The target is a DUF1902 domain-containing protein from Brevundimonas.

Target sequence: MARYTVTAVWDAEAGVYWSQSNIVGLNVEAETLGEFVDLVETLAPSLMRDNDQQPGPITITGETAMKAAS

Starting nanobody, numbered sequentially along the chain: EVQLLESGGGEVQPGGSLRLSCAASGFTFSTRSISWYRQAPGKQREWVSTINKYGITDYAESVKGRFTISRDNAKNTLYLQMSSLRAEDTAVYYCAKMRIIPRGDDDEEELFYWGQGTLVTVKP

This is the structural model for those sequences.
């Protein structure tokens, strides 16, 4: 069973989370972690299919930006 | 407003090369990932390549080793260098920039801003 990870990395200069992943082609950016997760869920299935990666569970990790809400 | 304008398409013989460009405006180009997609006649639009703000690149298996994505942040321009072109590379090529999508409206094509596209035809 294939296992995938997606790490949400906060970029304070750009004001977004961006992705690091072993899913080929998964390059998402979002202003919130909730939006980040939604983008991963929407794009990952088609990317896995199009690049012949077996479907499998996805672990999404990252830090929140709650203390940086200024 | 986000605008993406592709150019550089044309006809080539198999094995030939083309360089596509995408002029971008309406956002901070240097801080965003930008992608190429393509759509062949009668097929769904498919991901080709992405480059992030750090210059890290990613490619669909079907083009790896033949296509090179790059960016020029001073000119707000995305490039795709295509080499060793094959008939199956014939498609309209689009540049794409991810947009913020409200929850509940997630259609894959609504996740991006798209250009008008540029046609690449590889002759049989």
């Amino acid at each position: 069973m294939a296992r995938y990870t997606v790490t949400a990395v906060w970029d304070a200069e750009a004001g977004v989370y961006w992705s690091q992943s072993n899913i080929v082609g998964l390059n998402v950016e979002a202003e919130t972690l909730g939006e980040f997760v939604d983008l991963v869920e929407t794009l990952a299935p088609s990317l896995m299919r199009d690049n012949d990666q077996q479907p499998g569970p996805i672990t999404i990790t990252g830090e929140t930006a709650m203390k940086a809400a200024s | 407003e986000v605008q993406l304008l592709e150019s550089g398409g044309g006809e080539v013989q198999p094995g030939g090369s083309l360089r596509l460009s995408c002029a971008a405006s309406g956002f901070t180009f240097s801080t965003r990932s930008i992608s190429w997609y393509r759509q062949a006649p009668g097929k769904q639009r498919e991901w080709v390549s992405t480059i992030n703000k750090y210059g890290i690149t990613d490619y669909a298996e079907s083009v790896k080793g033949r296509f090179t994505i790059s960016r020029d942040n001073a000119k707000n321009t995305l490039y795709l260098q295509m080499s060793s072109l094959r008939a199956e590379d014939t498609a309209v090529y689009y540049c794409a920039k991810m947009r913020i999508i409200p929850r509940g409206d997630d259609d894959e094509e609504e996740l991006f801003y798209w250009g008008q596209g540029t046609l690449v035809t590889v002759k049989p």

Every structure and every rise or fall in binding described here is a computational prediction, with no measurement to confirm it.

## Mutant 1: positions 33, 52 and 100

The starting nanobody, our first parent, receives p.Ser33Thr, p.Asn52Arg and p.Ile100Arg, one in each CDR loop. Its Ser33 hydrogen-bonds to target Glu29, Asn52 grazes target Trp18, and Ile100 rests against target Glu31.

Computed binding holds steady, and the parent stays. Thr33 keeps the hydrogen bonds, Arg52 engages target Trp18, Ser19 and Asn27, and Arg100 forms a salt bridge with Glu31. Binder Tyr54 loses its packing against Trp18, which may offset these additions.

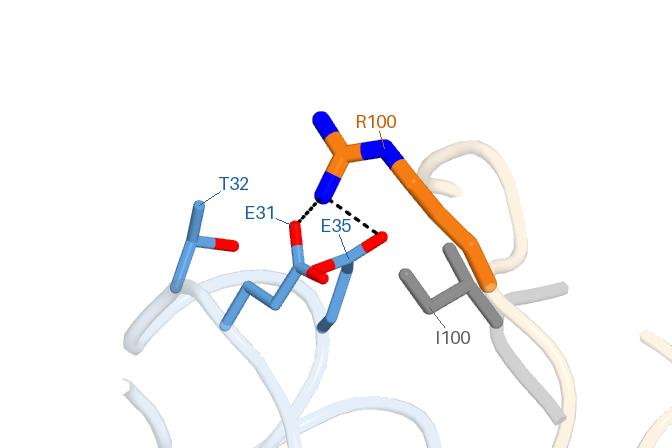
The p.Ile100Arg site, with the old side chain in gray, the new one in orange, and target Glu31, Thr32 and Glu35 in blue. Each close-up shows one of several predicted models, with close polar atoms joined by dashes; the text follows the consensus of the predictions, so the two can differ.

## Mutant 2: position 112

In CDR3, p.Phe112Asn replaces a ring that leans on Leu43 in a target helix.

The predicted loss is large, and the substitution is dropped. No reliable bound structure emerges, but a small polar amide is probably a poor cover for leucine's hydrophobic surface.

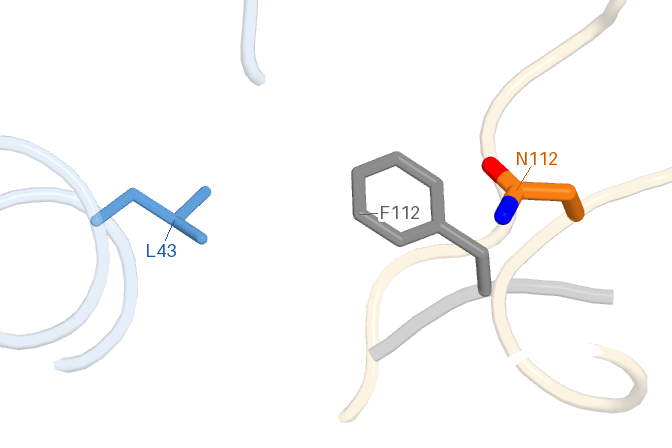
The p.Phe112Asn substitution beside target Leu43.

## Mutant 3: positions 32 and 53

Next come p.Arg32Ile and p.Lys53Arg. Binder Arg32 skims target Ala14, Val16 and Glu29, while Lys53 in CDR2 makes a salt bridge with target Asp11.

With computed binding about level, neither is kept. Ile32 only brushes Glu29, and Arg53 leaves Asp11 to lie against Glu29. Elsewhere the binder gains packing at target Trp18 and loses it at Glu31, apparently an even trade.

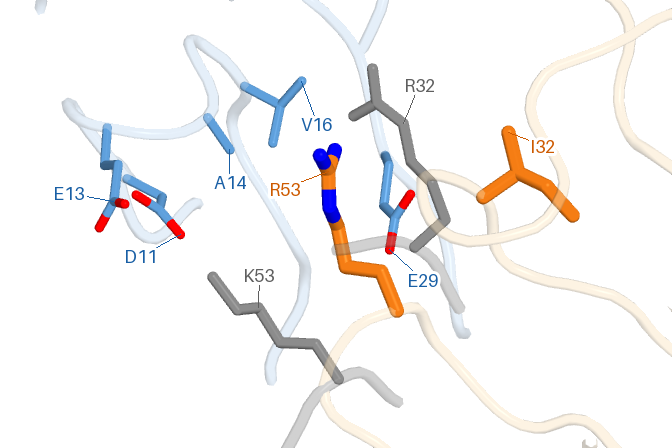
The p.Lys53Arg and p.Arg32Ile sites with target Asp11, Ala14, Val16 and Glu29.

## Mutant 4: position 58

The CDR2 substitution p.Asp58Leu changes a residue that hydrogen-bonds to the backbone of target Gly25.

Computed binding goes down, so Asp58 stays. The mutant cannot be placed on the target with confidence. Leucine is close to aspartate in size, but its nonpolar side chain probably suits this stretch of backbone less well.

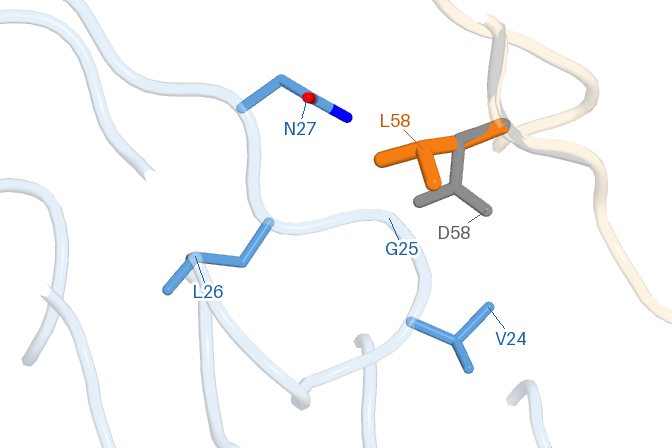
The p.Asp58Leu mutant laid onto the parent's pose, near target Val24, Gly25, Leu26 and Asn27.

## Mutant 5: position 53

With p.Lys53Phe, an uncharged ring replaces the lysine that pairs with target Asp11.

The result is a predicted gain, and this mutant becomes the parent. Phe53 nestles among target Asp11, Ala14, Val16, Trp18 and Glu29, and binder Arg32 picks up a hydrogen bond to the Ala14 backbone. Despite its acidic residues, this patch has plenty of nonpolar surface, and covering it seems to be worth more than the salt bridge.

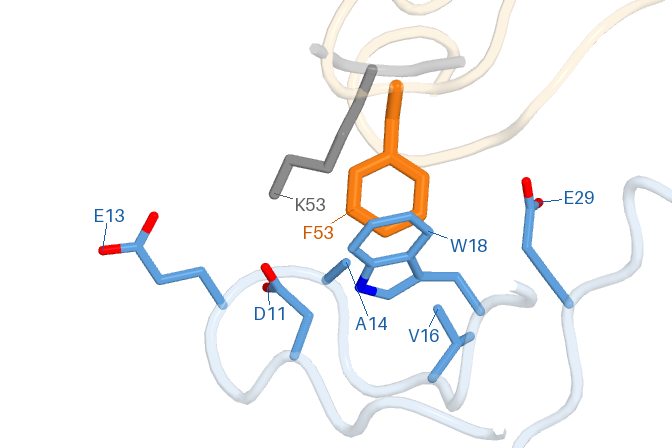
The p.Lys53Phe substitution among target Asp11, Ala14, Val16, Trp18 and Glu29.

## Mutant 6: position 53 again

The substitution p.Phe53Tyr adds a hydroxyl to the ring lying across target Asp11, Ala14, Val16, Trp18 and Glu29.

Computed binding falls, and Phe53 is retained. Tyr53 hydrogen-bonds to Asp11 and still touches Ala14, but gives up the other three residues. Satisfying the hydroxyl may draw the ring off the hydrophobic surface.

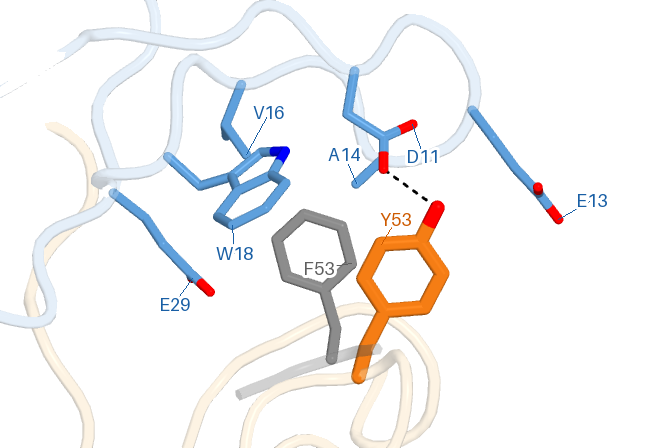
The p.Phe53Tyr substitution with target Asp11, Ala14, Val16, Trp18 and Glu29.

## Mutant 7: positions 54 and 56

Two CDR2 neighbors change through p.Tyr54Arg and p.Ile56Gln. In the parent, Tyr54 hydrogen-bonds to target Asp11 and lies against target Trp18, which Ile56 only grazes.

There is no clear predicted gain or loss, and the parent stands. Arg54 forms a salt bridge with Asp11, and both new side chains contact Trp18. Arginine's flat, polar end plausibly does both of tyrosine's jobs.

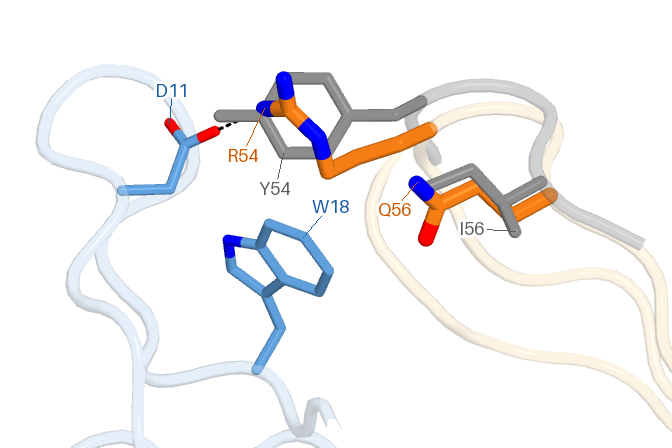
The p.Tyr54Arg and p.Ile56Gln substitutions beside target Asp11 and Trp18.

## Mutant 8: positions 98 and 100

This mutant combines p.Met98Leu and p.Ile100Tyr in CDR3. Met98 sits against target Val28 and Leu39, and Ile100 against target Glu31.

Computed binding goes up, and both pass into the new parent. Leu98 keeps methionine's partners, Tyr100 shifts to target Glu35, and binder Trp47 gains a backbone hydrogen bond to target Asp50. The less flexible leucine may be cheaper to hold in place, or the tyrosine may add useful packing, but their contributions cannot be separated.

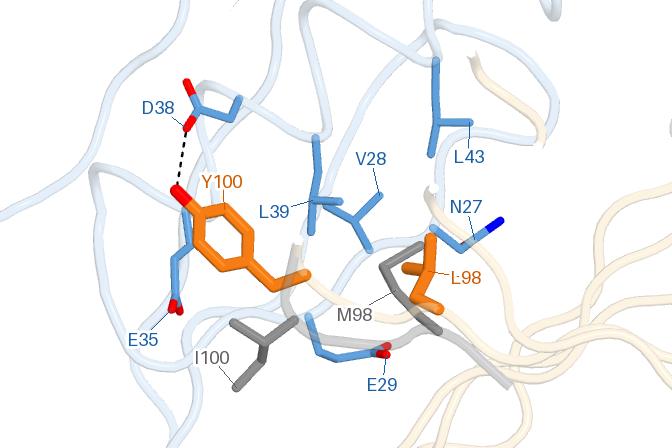
The p.Met98Leu and p.Ile100Tyr sites with target Val28, Glu35 and Leu39.

## Mutant 9: positions 33 and 102

Here p.Ser33Ala accompanies p.Pro102Phe. Binder Ser33 bonds to target Glu29 through both backbone and side chain, while Pro102 in CDR3 just reaches target Asp38.

The pair brings a predicted loss and is discarded. Ala33 keeps only the backbone bond. Phe102 settles on Asp38, while binder Tyr100 loses its contact with target Glu35. The missing serine hydroxyl is a likely cost, though the change in CDR3 could also contribute.

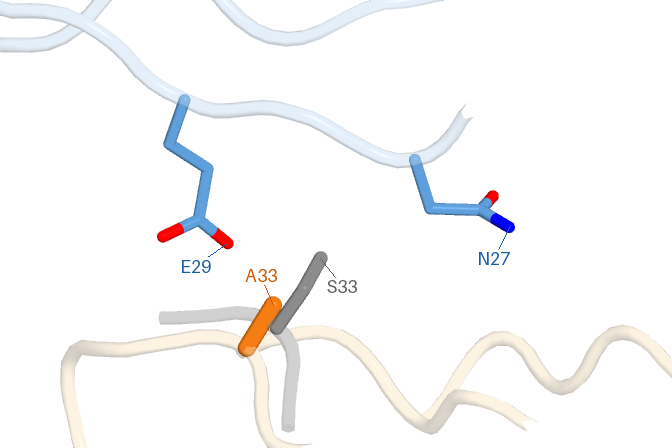
The p.Ser33Ala substitution near target Asn27 and Glu29.

## Mutant 10: positions 32 and 33

CDR1 takes p.Arg32Gly and p.Ser33Ile. The parent's Arg32 lightly touches target Ala14, Val16, Glu29 and Glu31, and its Ser33 hydrogen-bonds to Glu29.

Computed binding drops, leaving the parent in place. Gly32 scarcely meets the target. Ile33 lies along target Asn27, Val28 and Glu29 but makes neither of serine's hydrogen bonds. Packing seems a poor replacement for them, and glycine may also loosen the loop.

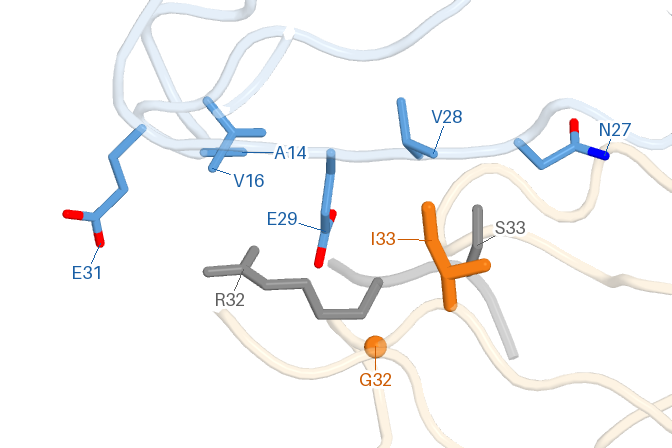
The p.Ser33Ile and p.Arg32Gly sites with target Ala14, Asn27, Val28 and Glu29.

## Mutant 11: position 56

On its own, p.Ile56Glu puts a negative charge where the binder makes glancing contact with target Trp18.

Computed binding is essentially unchanged, and Ile56 stays. Glu56 touches Trp18 just as lightly, suggesting a peripheral position that tolerates quite different side chains.

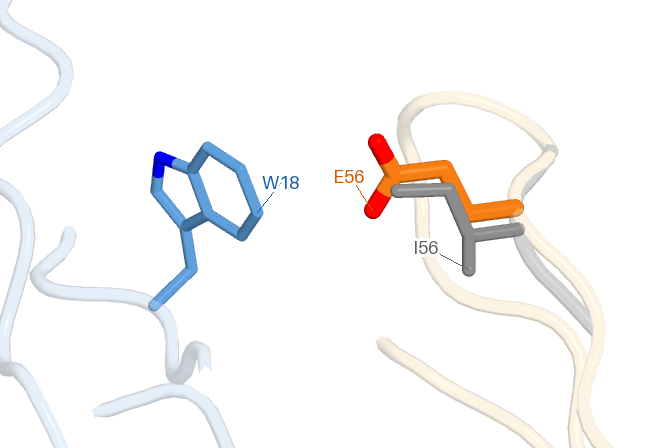
The p.Ile56Glu substitution next to target Trp18.

## Mutant 12: positions 31, 100 and 102

The substitutions are p.Thr31Arg, p.Tyr100Thr and p.Pro102Tyr. Binder Thr31 rests on target Ala14 and Tyr100 on target Glu35, while Pro102 skims target Asp38.

Together they leave computed binding about where it was, and none is carried forward. Arg31 adds a hydrogen bond to the backbone of target Glu13. Thr100 largely lets go of Glu35, while Tyr102 covers both it and target Leu39, so one ring may be standing in for the other.

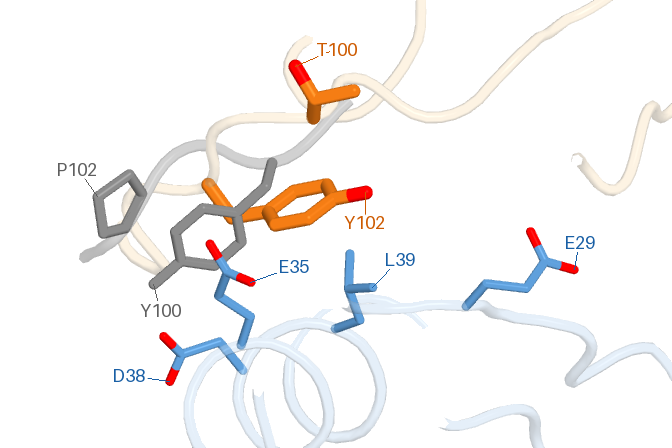
The p.Tyr100Thr and p.Pro102Tyr substitutions with target Glu35, Asp38 and Leu39.

## Mutant 13: positions 32 and 58

This time p.Arg32Met is paired with p.Asp58His. Binder Arg32 has only faint contacts around target Ala14 and Glu29, whereas Asp58 sits against target Gly25 and bonds to its backbone.

Computed binding goes down sharply, and both are dropped. There is no dependable structure to inspect. The earlier loss with Leu58 points toward the removal of aspartate, although Met32 may share the blame.

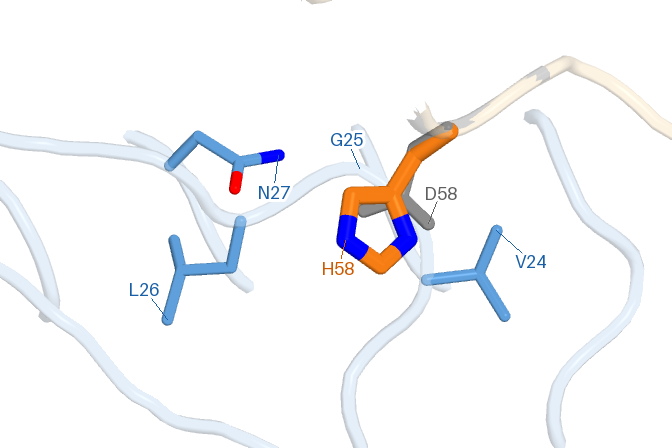
The p.Asp58His site beside target Val24, Gly25, Leu26 and Asn27.

## Mutant 14: positions 33 and 111

With p.Ser33Asn and p.Leu111Thr, the binder changes both the serine bonded to target Glu29 and a CDR3 leucine lying against target Leu39, Thr42 and Leu43.

A large predicted loss follows, so the parent is kept. The mutant's bound arrangement is too uncertain to read. Asparagine may not reproduce serine's bonding geometry, and threonine is shorter and more polar than the leucine that covers the helix. Either or both could be responsible.

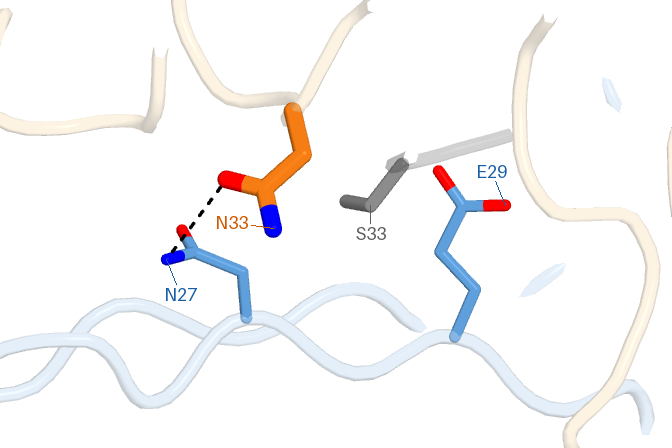
The p.Ser33Asn substitution with target Asn27 and Glu29.

## Mutant 15: positions 103 and 107

Two CDR3 charges are reversed by p.Arg103Glu and p.Asp107Lys. Arg103 has no consistent partner on the target, and Asp107 only brushes target Thr42.

Computed binding hardly moves, and neither is adopted. Neither new residue makes a lasting target contact, so both probably face mostly solvent.

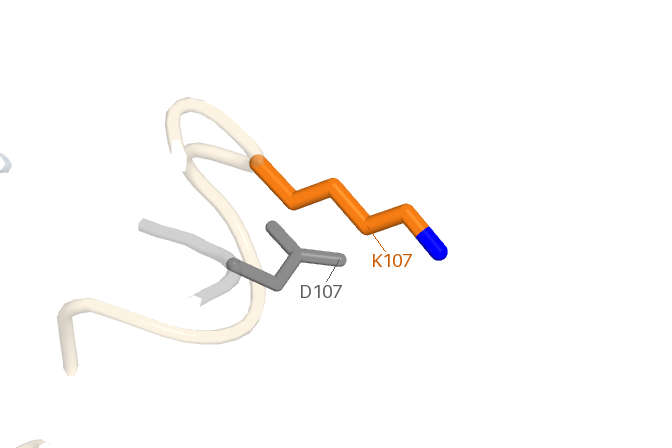
The p.Asp107Lys substitution, with no target residue close enough to draw.

## Mutant 16: positions 31, 100 and 102 again

This mutant carries p.Thr31Leu, p.Tyr100Leu and p.Pro102Phe. In the parent, Thr31 contacts target Ala14, Tyr100 contacts target Glu35, and Pro102 grazes target Asp38.

Computed binding rises, and all three are kept. Leu31 spans target Glu13 and Ala14, and binder Arg32 regains its bond to the Ala14 backbone. Leu100 makes only light contacts, while Phe102 lies on target Glu35 and Leu39.

Alongside Tyr100 in mutant 9, Phe102 sits on Asp38 instead, so a smaller residue at 100 may make room for the ring. Yet mutant 12 places a ring similarly with no predicted gain, suggesting that the more hydrophobic character of this trio matters too.

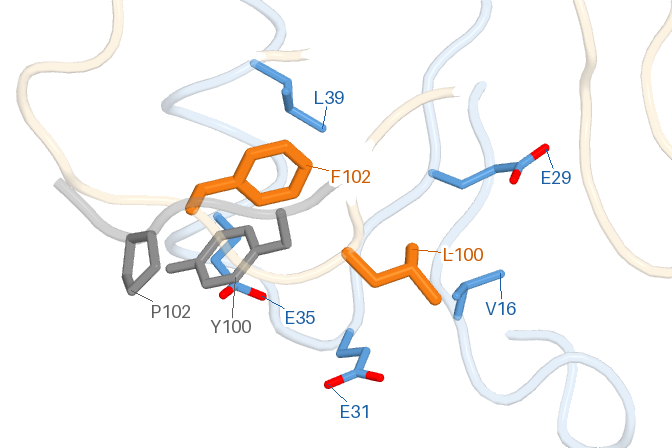
The p.Tyr100Leu and p.Pro102Phe sites, with the parent laid onto the mutant's pose, near target Val16, Glu29, Glu31, Glu35 and Leu39.

## What the predictions favor

Mutant 16 is the best design overall, with a large predicted gain over the starting nanobody. Relative to that start, it carries p.Thr31Leu, p.Lys53Phe, p.Met98Leu, p.Ile100Leu and p.Pro102Phe.

Final sequence: EVQLLESGGGEVQPGGSLRLSCAASGFTFSLRSISWYRQAPGKQREWVSTINFYGITDYAESVKGRFTISRDNAKNTLYLQMSSLRAEDTAVYYCAKLRLIFRGDDDEEELFYWGQGTLVTVKP

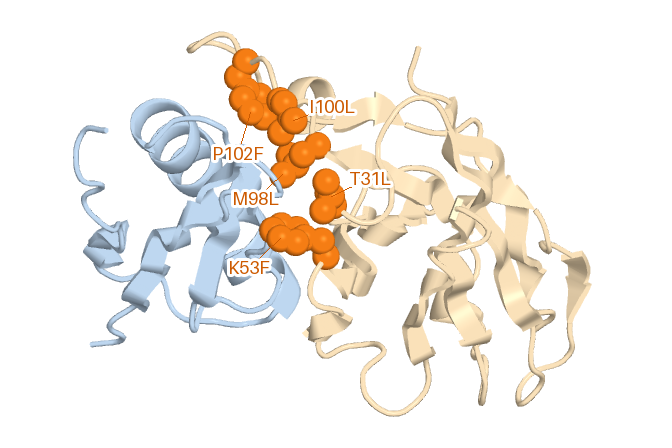
The whole final complex, with the target in pale blue, the binder in pale orange, and side chains that differ from the start as orange spheres.

Although the target site is rich in acidic residues, the predictions favor covering its nonpolar surfaces. The clearest case is phenylalanine at binder position 53, over target Ala14, Val16 and Trp18, where neither lysine nor tyrosine does as well. Along the target helix bearing Leu39 and Leu43, they favor hydrophobic side chains at binder positions 98, 102, 111 and 112, though only 112 is tested alone. Binder Leu31 and the untested framework residue Trp47 extend the packing, the latter over target Val24, Gly25 and Leu47.

Two polar anchors also appear worth keeping: a small hydroxyl-bearing residue at binder position 33 for target Glu29, and aspartate at 58 for target Gly25 and Asn27. Binder positions 54, 56, 103 and 107 look more forgiving.

The predictions argue against removing those anchors or putting small polar residues against the helix's leucines. They also give little reason to chase salt bridges, since no mutant that introduces arginine or lysine shows a clear gain in computed binding.